# Minibinder edits against a YqcC-like domain-containing protein

The target is a YqcC-like domain-containing protein from Gammaproteobacteria.

Target sequence: MTEQIQPLLNALASELKQLELWSAQPPDTQALASRLPFCIDTLRFEQWLQFIFIPKMQLLLDSASPLPSKIALLPMAEQIFNQSDTRFNRLLSIISALDSCLTEAR

Starting binder: GISQEEFRKRALIIQDVLREEGAGKFVEKIYKETDVDEIFPEDFKKKLFEELEKNGIKLNSEEDKRKILKMAAALIKEQLEFGSSEYLFNKNQ

A model of the two together, with the target as the first chain:
Amino acid sequence: MTEQIQPLLNALASELKQLELWSAQPPDTQALASRLPFCIDTLRFEQWLQFIFIPKMQLLLDSASPLPSKIALLPMAEQIFNQSDTRFNRLLSIISALDSCLTEAR
Amino acid sequence: GISQEEFRKRALIIQDVLREEGAGKFVEKIYKETDVDEIFPEDFKKKLFEELEKNGIKLNSEEDKRKILKMAAALIKEQLEFGSSEYLFNKNQ
């Protein structure tokens, strides 16, 4: 299960770039330090993925640390990314696979 | 999908209601239940949906309501698993 996470993180970053949702400039340090879940007051969801989720997941993988087992990304993504718009099909599929793999990991 | 502004509005309302209730009371069910309808008691659901409607968010179907509940669970899970803060669990901090 953990072996599937690295390819999915790579695919997530690549798809965000393909959709032009990948930011060239990081948010301010204060925005990244938000206390709210998903930094909902300071970041767009794709910014949270790029600057918080992916780096933290990569750090955990690189250090062989336990991965989160209950995170749910898809409910947030489905609100933001129009499921009727086929441009987002691959993005949503990648996020769904991440949710499934992490839920099954311990 | 909804605009980023509408998404943030929904998420902020949901997190405010969760924090007001003290989201810690839902943690055991979050770990035990896979059905979002079983995580949250009916009095909480009623309060949450009423607050959303007061703020102009229309929930026209049971699917819309389930999506809101899934968002609520996702917010709690992020706070539990990603450890960003205890904001949802401690109303007085």
């Amino acid at each position: 299960m953990t072996e599937q996470i690295q390819p999915l993180l790579n695919a997530l970053a690549s798809e965000l770039k393909q959709l032009e949702l990948w930011s060239a400039q990081p948010p301010d340090t204060q925005a990244l330090a938000s206390r709210l879940p998903f930094c909902i007051d300071t970041l767009r969801f794709e910014q949270w993925l790029q600057f918080i989720f992916i780096p933290k997941m990569q750090l955990l993988l690189d250090s062989a640390s336990p991965l989160p087992s209950k995170i749910a990304l898809l409910p947030m993504a489905e609100q933001i990314f129009n499921q009727s718009d086929t441009r987002f099909n691959r993005l949503l599929s990648i996020i769904s696979a991440l949710d499934s793999c992490l839920t099954e990991a311990r | 999908g909804i605009s980023q502004e509408e998404f943030r509005k929904r998420a902020l309302i949901i997190q405010d209601v969760l924090r007001e209730e003290g989201a810690g009371k839902f943690v055991e069910k979050i770990y035990k239940e896979t059905d979002v309808d079983e995580i949250f008691p009916e009095d909480f659901k009623k309060k949450l949906f009423e607050e959303l409607e007061k703020n102009g968010i229309k929930l026209n179907s049971e699917e819309d309501k389930r999506k809101i509940l899934k968002m609520a669970a996702a917010l709690i899970k992020e706070q539990l698993e990603f450890g960003s803060s205890e904001y949802l669990f401690n109303k007085n901090q």

The structures and binding effects described here, however plausible, are computed and not measured.

## Trial 1: R10Y, L12M, E78F, E81M

The starting binder is the first parent, the design to beat. On its helix 1, R10 hydrogen-bonds to target Q79 and L12 touches target I40. On helix 4, E78 lies against target P37, F38, W48 and I71 and bonds to the F38 backbone, while E81 bonds to the backbone of target S69 and touches target K70.

The calculation strongly disfavors these edits and cannot place the binder reliably. Removing the polar groups behind several hydrogen bonds is a plausible cause, though no single edit can be blamed.

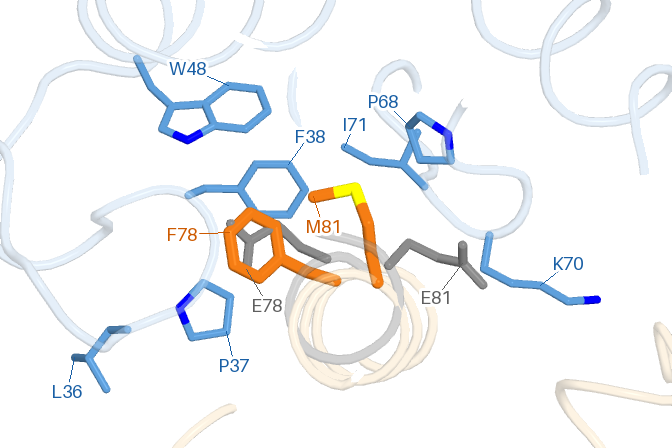
Binder edits E78F and E81M, old side chains gray and new ones orange, with target residues including F38, W48 and K70 in blue. Throughout, dashed lines are the polar contacts of just the one model drawn; a bond that most other predictions lack is treated as absent in the text.

## Trial 2: I2L, A74F, E81L, Y87H

Binder I2 pairs backbone to backbone with target Q79, and A74, on helix 4, sits against target A72, P75 and M76. Binder E81 holds the target S69 backbone, and Y87, in the tail, rests on target R35 and L36.

This set is strongly disfavored, and no dependable complex emerges. Phenylalanine may be too large for a spot where alanine lets helix 4 approach closely.

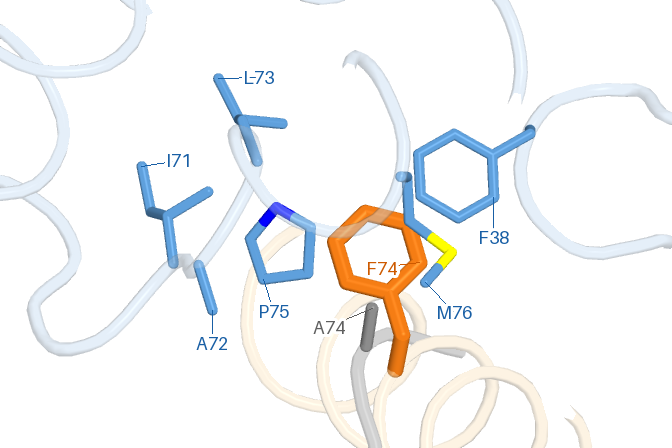
Binder edit A74F with target F38, A72, P75 and M76.

## Trial 3: A74R, L88K

Two positive side chains replace nonpolar ones: binder A74, facing target A72, P75 and M76, and tail residue L88, touching target P37.

The pair is heavily disfavored by the calculation, with the binding mode left uncertain. Arginine is chemically unlike phenylalanine but also far bigger than alanine, so crowding could explain both results.

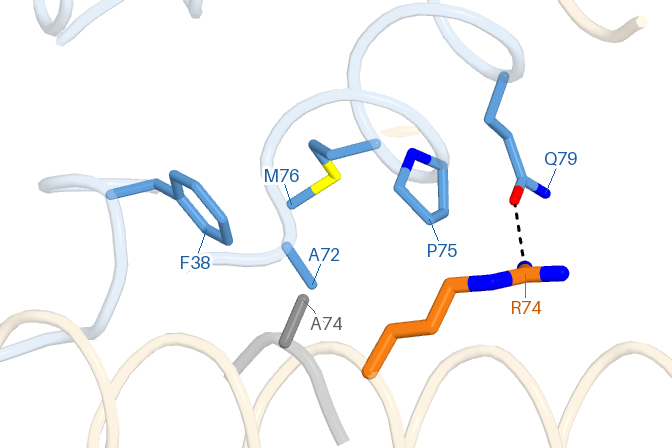
Binder edit A74R with target A72, P75 and M76.

## Trial 4: F7L, Q79D, F82L, S85G

Binder F7, on helix 1, meets target M76, Q79 and I80. On helix 4, binder Q79 touches target P37, and F82 sits among target W48, F53, K56, M57, P68 and I71. Binder S85 bonds to the backbone of target R35.

The calculation is indifferent, so the parent stays. L7 keeps the old partners and adds target I40, D79 still meets P37, and G85 lets go. L82 loses target M57 but retains the aromatic neighbors and a backbone bond to K56. Leucine apparently supplies enough nonpolar surface at both phenylalanine sites.

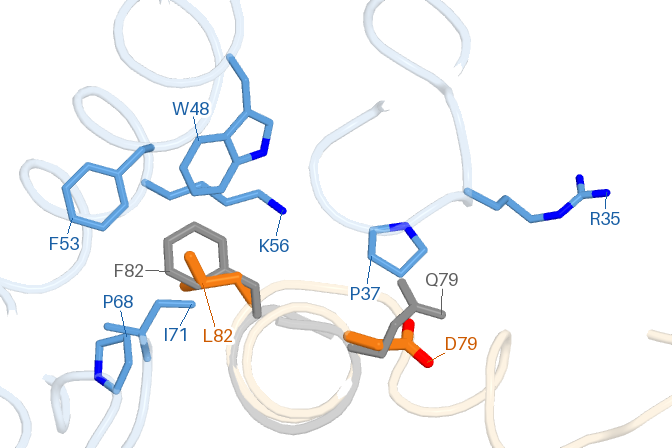
Binder edits F82L and Q79D with target P37, W48, F53 and K56.

## Trial 5: A74R, K77R

Both edits fall on binder helix 4, where A74 faces target A72, P75 and M76, and K77 lies along target K70.

The calculation disfavors the result by a wide margin and finds no trustworthy arrangement. Since lysine to arginine is a mild exchange, suspicion again falls mainly on bulk at position 74.

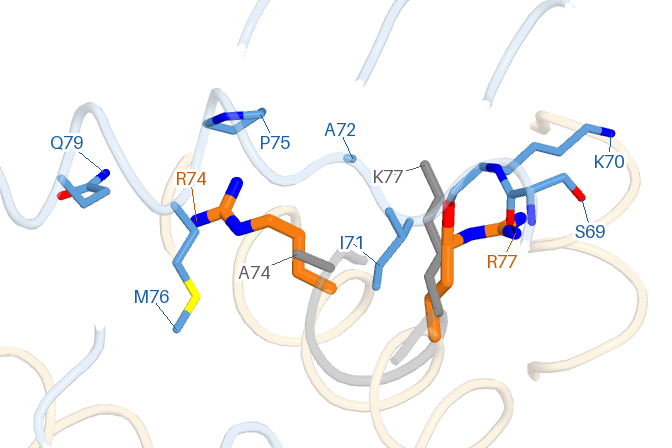
Binder edits A74R and K77R with target K70, A72, P75 and M76.

## Trial 6: G1V, R8T, E78V, E81L

Each replaced binder residue makes a hydrogen bond: G1 through its backbone to target N82, R8 to the backbone of target I40 and L43, and E78 and E81 to that of target F38 and S69 respectively.

These edits are strongly disfavored. V1 rests against target N82, and T8 only grazes I40. V78 still meets target P37, F38 and W48, and L81 meets P68 and I71, but neither side chain can accept a hydrogen bond. Nonpolar contact seems a poor substitute for satisfying the target's backbone.

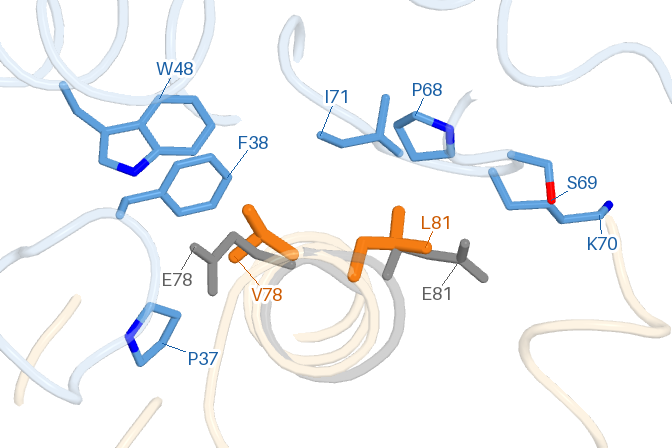
Binder edits E78V and E81L with target F38, W48, P68 and S69.

## Trial 7: Q79W, L88F

Binder Q79 and L88, both touching target P37, become aromatic.

The change is neither favored nor disfavored, and it is not kept. Both rings meet the same proline and find no new partner, while binder L75 loses target M76. These positions appear to have room for bulk without profiting from it.

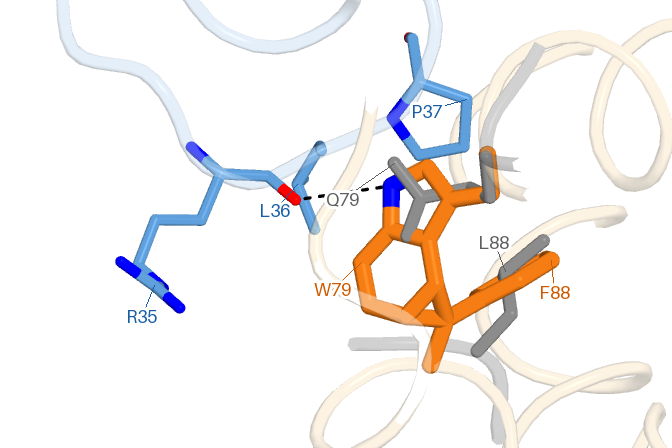
Binder edits Q79W and L88F with target R35, L36 and P37.

## Trial 8: F7W, K67Q, A74F, Y87W

Binder F7 contacts target M76, Q79 and I80, and K67, on helix 4, just brushes target Q79 and Q83. Binder A74 sits against target A72, P75 and M76, and Y87 against target R35 and L36.

Strongly disfavored by the calculation, this design has no reliable docked structure. The tryptophans may contribute, but every enlargement of A74 has ended this way, whatever accompanies it.

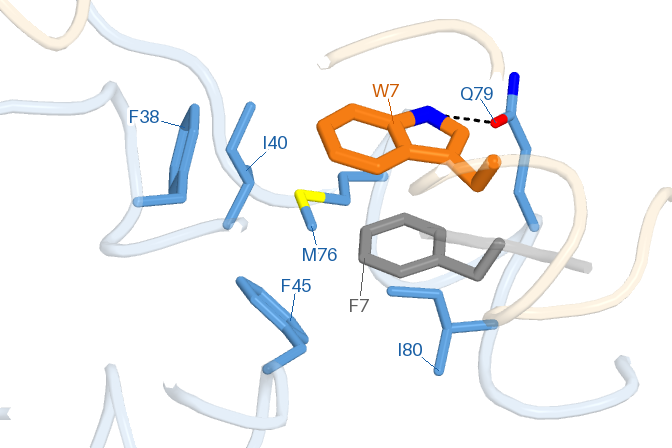
Binder edit F7W with target I40, F45, M76 and I80.

## Trial 9: A11V, E78L

Binder A11, on helix 1, touches target I40. Binder E78 bonds to the target F38 backbone amid P37, W48 and I71.

The calculation disfavors the pair. V11 stays on target I40, and L78 keeps P37, F38 and W48 without the hydrogen bond. Binder Q15 and A74 also shed contacts. The missing bond is a likely cost, although the branched valine may nudge helix 1 as well.

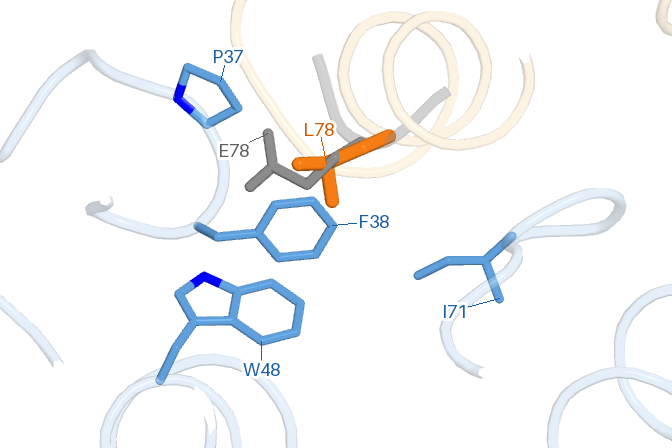
Binder edit E78L with target P37, F38, W48 and I71.

## Trial 10: G1H, K67T, E78W, Y87S

In the parent, G1 bonds to target N82, K67 skims target Q79 and Q83, E78 bonds to the target F38 backbone, and Y87 covers target R35 and L36.

This combination is sharply disfavored. H1 and T67 touch target N82 and Q79 respectively, but S87 has no lasting partner. W78 lies on target L36, P37 and F38, giving up both W48 and the hydrogen bond. The binder probably loses grip on this target loop from both helix 4 and the tail.

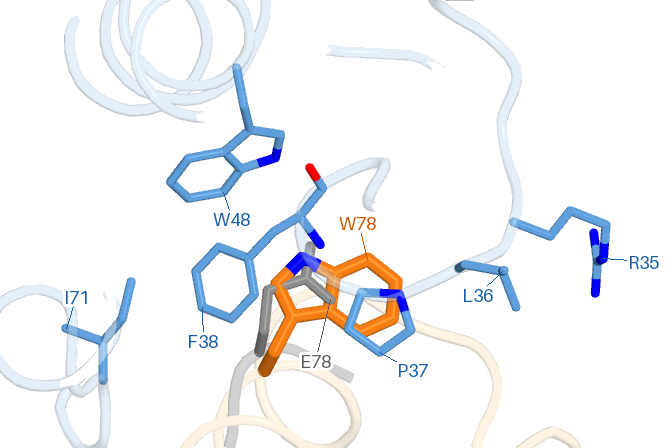
Binder edit E78W with target L36, P37, F38 and W48.

## Trial 11: K67R, E78K

Binder K67, at the fringe near target Q79 and Q83, keeps its charge. Binder E78, the partner of the target F38 backbone, has its charge reversed.

The edits are disfavored by the calculation. R67 remains marginal, while K78 lies against target P37, F38 and W48 without the backbone bond. With so little changed at 67, this is the clearest suggestion that position 78 needs a hydrogen-bond acceptor, which none of its replacements provides.

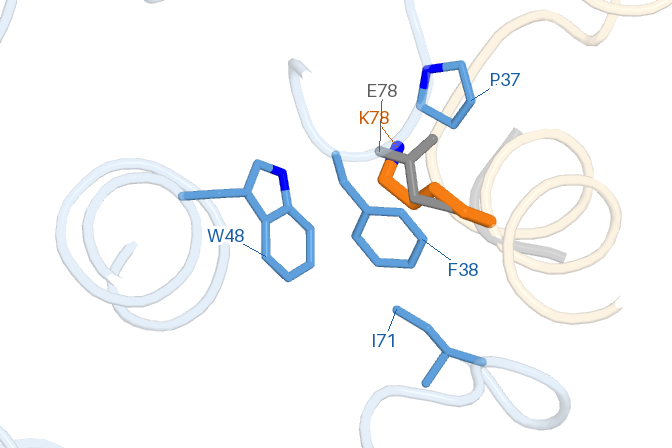
Binder edit E78K with target P37, F38, W48 and I71.

## Trial 12: I2V, R10A, L75W, E81A

Binder I2 and R10 both bond to target Q79. On helix 4, L75 nestles against target P37, F38 and M76, and E81 bonds to the target S69 backbone.

The calculation strongly disfavors this set. V2 and A10 disengage, binder G1 loses its bond to target N82, and A81 touches only target P68. W75 keeps the leucine's partners, so the lost hydrogen bonds are the more visible explanation, though crowding by the ring remains possible.

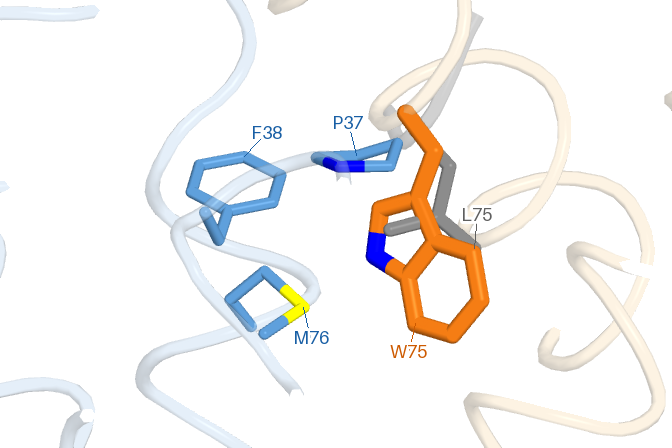
Binder edit L75W with target P37, F38 and M76.

## Trial 13: Q15L, I30V

Binder Q15, on helix 1, lies against target L36 and I40. Binder I30, on helix 2, makes only glancing contact with target K70.

This pair is favored by the calculation, and the design becomes the parent. L15 settles on target L36 and P37, while V30 has no persistent contact. Along helix 1, F7 gains target I40 and F45, Q4 gains target I80, and L12 leaves I40. Matching a nonpolar patch with leucine in place of an amide is the likelier source of the gain, but the edits are not tested apart.

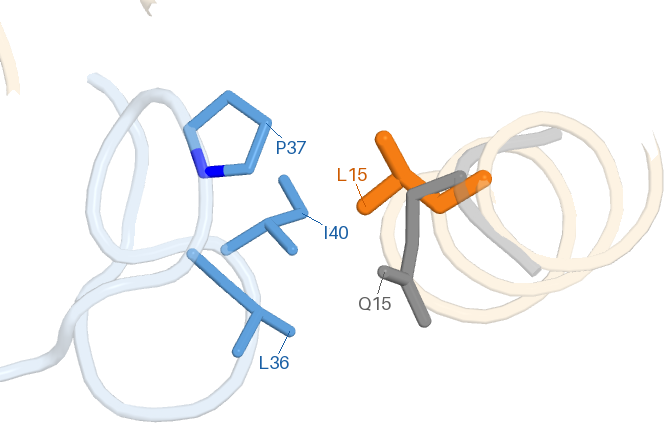
Binder edit Q15L with target L36, P37 and I40.

## Trial 14: F7M, E81D

In the new parent, F7 touches target I40, F45, M76, Q79 and I80, and E81 bonds to the backbone of target S69 and K70.

The calculation shows no preference, leaving the parent in place. M7 retains target M76, Q79 and I80, and D81 preserves the backbone bonds while adding target P68. Binder R10 loses its bond to target Q79. A shorter carboxylate seems adequate at 81, as does a flexible nonpolar chain at 7.

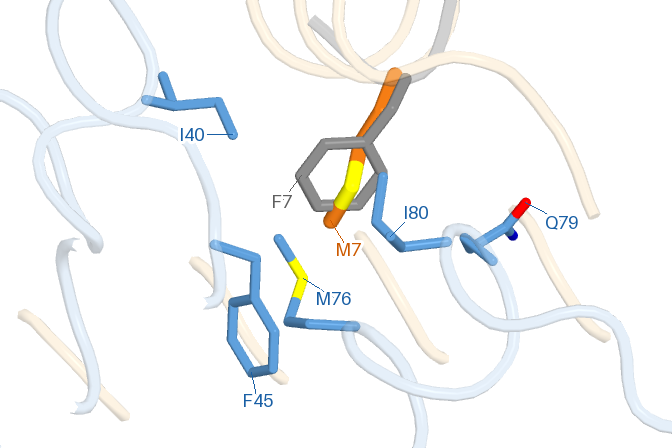
Binder edit F7M with target I40, F45, M76, Q79 and I80.

## Trial 15: A11H, K70S

Binder A11 faces target I40, and binder K70, on helix 4, leans on target P75.

Together these edits are strongly disfavored. H11 reaches target I40 and M76, and S70 still meets P75. However, binder M71 and A74 both lose target M76, and A74 also loses P75. The histidine may intrude beside M76 and lift helix 4 away, though a cost from the serine cannot be excluded.

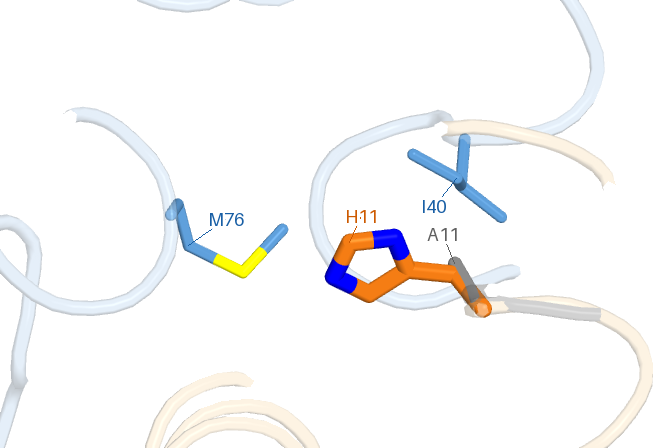
Binder edit A11H with target I40 and M76.

## Trial 16: E33D, M71F, E81P, F82Y

Binder loop residue E33 forms a salt bridge with target K70, and M71 touches target M76 and Q79. At the end of helix 4, E81 bonds to the backbone of target S69 and K70, and F82 occupies the pocket around target W48 and F53.

The calculation disfavors the design. D33 bridges to target K70 and R106, and F71 keeps the old partners, but P81 and Y82 have no stable hold. Binder E78 also loses its bond to target F38. Proline lacks the backbone NH used in a helix and may distort this end; tyrosine's hydroxyl may also suit the nonpolar pocket poorly.

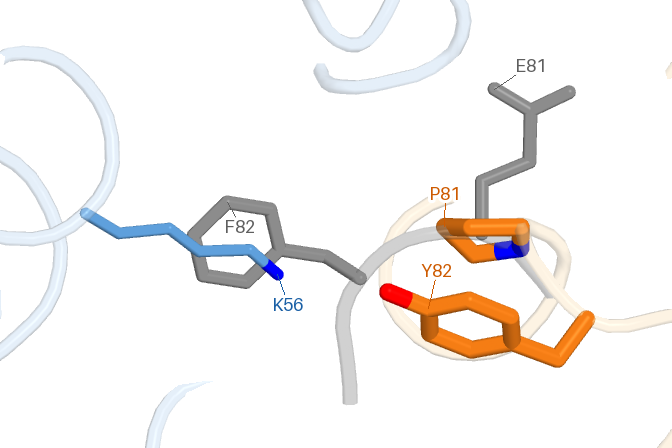
Binder edits F82Y and E81P with target K56, the old binder laid onto the new pose.

## Trial 17: F7L, R10A

Two helix 1 residues shrink: binder F7, touching target I40, F45, M76, Q79 and I80, and binder R10, bonded to target Q79.

This pair is disfavored by the calculation. L7 keeps only target Q79 and I80, A10 falls out of contact, and binder A74 loses target M76. F7L is tolerated in trial 4, and loss of the R10 bond in trial 14, so the cost may come from the combination leaving M76 less well covered.

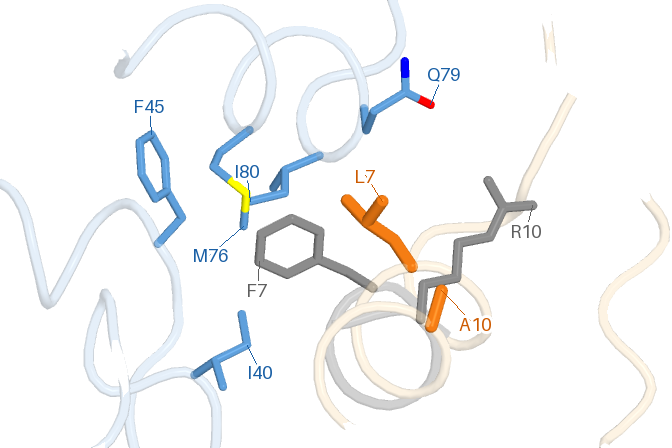
Binder edits F7L and R10A with target I40, M76, Q79 and I80.

## Trial 18: Q4N, M71K, L75I, Y87F

Binder Q4 touches target R44 and I80, and Y87 touches target L36. On helix 4, M71 meets target M76 and Q79, and L75 meets target P37, F38 and M76.

The calculation heavily disfavors these edits. N4 loses target I80 and I75 loses target M76, while K71 and F87 keep their neighbors. Hydrogen bonds from binder R10, E81 and F82 to target Q79, S69 and K56 disappear. A charge beside M76, or isoleucine's branching close to the backbone, could unsettle helix 4.

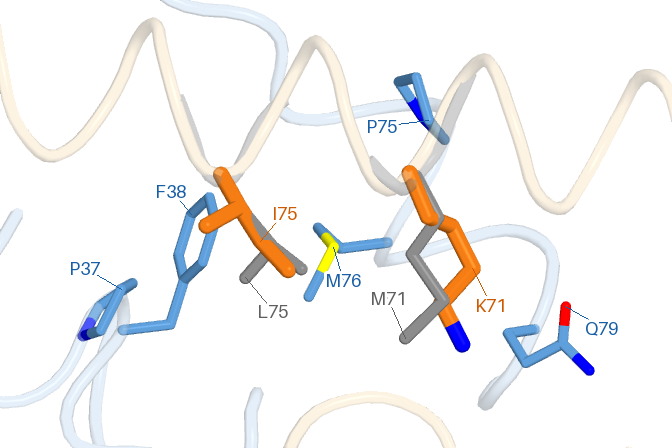
Binder edits M71K and L75I with target P37, F38, M76 and Q79.

## Trial 19: F7L, A11S, K70E, K77L

On binder helix 1, F7 contacts target I40, F45, M76, Q79 and I80, and A11 contacts I40. On helix 4, binder K70 rests on target P75, and binder K77 on target K70.

The calculation favors this set, and all four edits are kept. L7 holds every former partner except target F45, and S11 stays on I40. Binder E70 remains on target P75, although close to the like-charged target E78. L77 touches target I71 as well as K70, so it may add nonpolar contact while relieving repulsion between lysines. No edit is isolated, and the contacts show no clear benefit from S11 or E70.

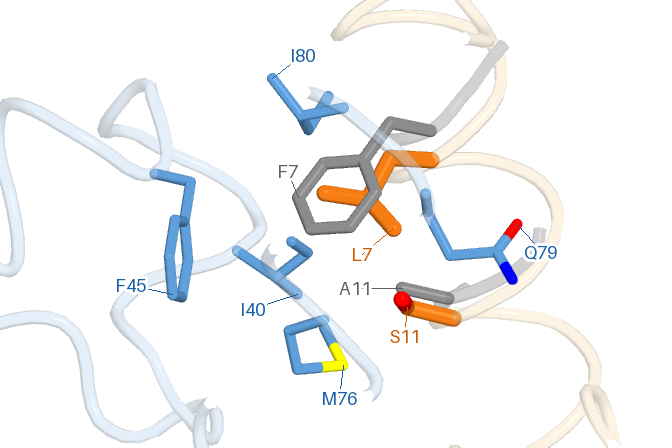
Binder edits F7L and A11S with target I40, M76, Q79 and I80.

## The resulting design: F7L, A11S, Q15L, I30V, K70E, K77L

The best design combines trials 13 and 19 and is strongly favored over the start, with a confidently predicted interface.

Final binder: GISQEELRKRSLIILDVLREEGAGKFVEKVYKETDVDEIFPEDFKKKLFEELEKNGIKLNSEEDKRKILEMAAALILEQLEFGSSEYLFNKNQ

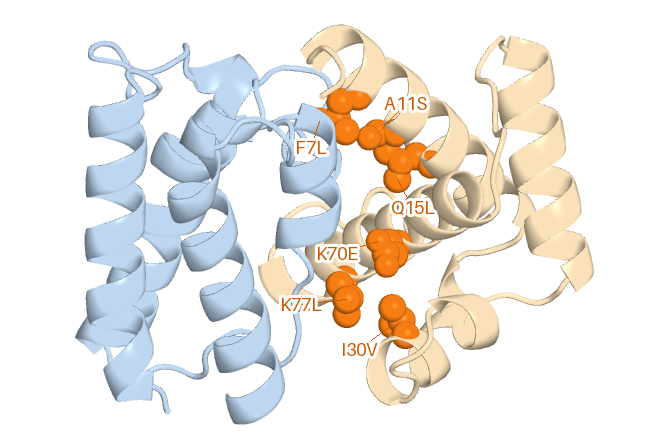
The whole final complex, with the target pale blue, the binder pale orange and side chains that differ from the start as orange spheres.

## What this target wants from a binder

The predictions favor a closely seated helix 4 with polar anchors. Binder position 74 should stay small against target A72 and M76. Glutamate at binder 78 bonds to the target F38 backbone despite its nonpolar surroundings, and every design replacing it is disfavored. Position 81 does best with a carboxylate, glutamate or aspartate, for the backbone around target S69. Position 82 suits phenylalanine or leucine against target W48 and F53. Binder M71 and L75 are best retained, and leucine at 77 belongs to a favored set.

On helix 1, the predictions favor leucine at 15 against target L36 and P37, and alanine or serine at 11 against target I40. Position 7 can be phenylalanine, methionine or leucine, apparently provided it still reaches target M76. Elsewhere, binder position 79 tolerates very different side chains without gain.

Because edits always come in groups, these preferences are inferences. The calculations weigh most consistently against bulk at binder positions 74 and 11 and against removing the carboxylates at 78 and 81, even where a hydrophobic replacement looks like a natural fit.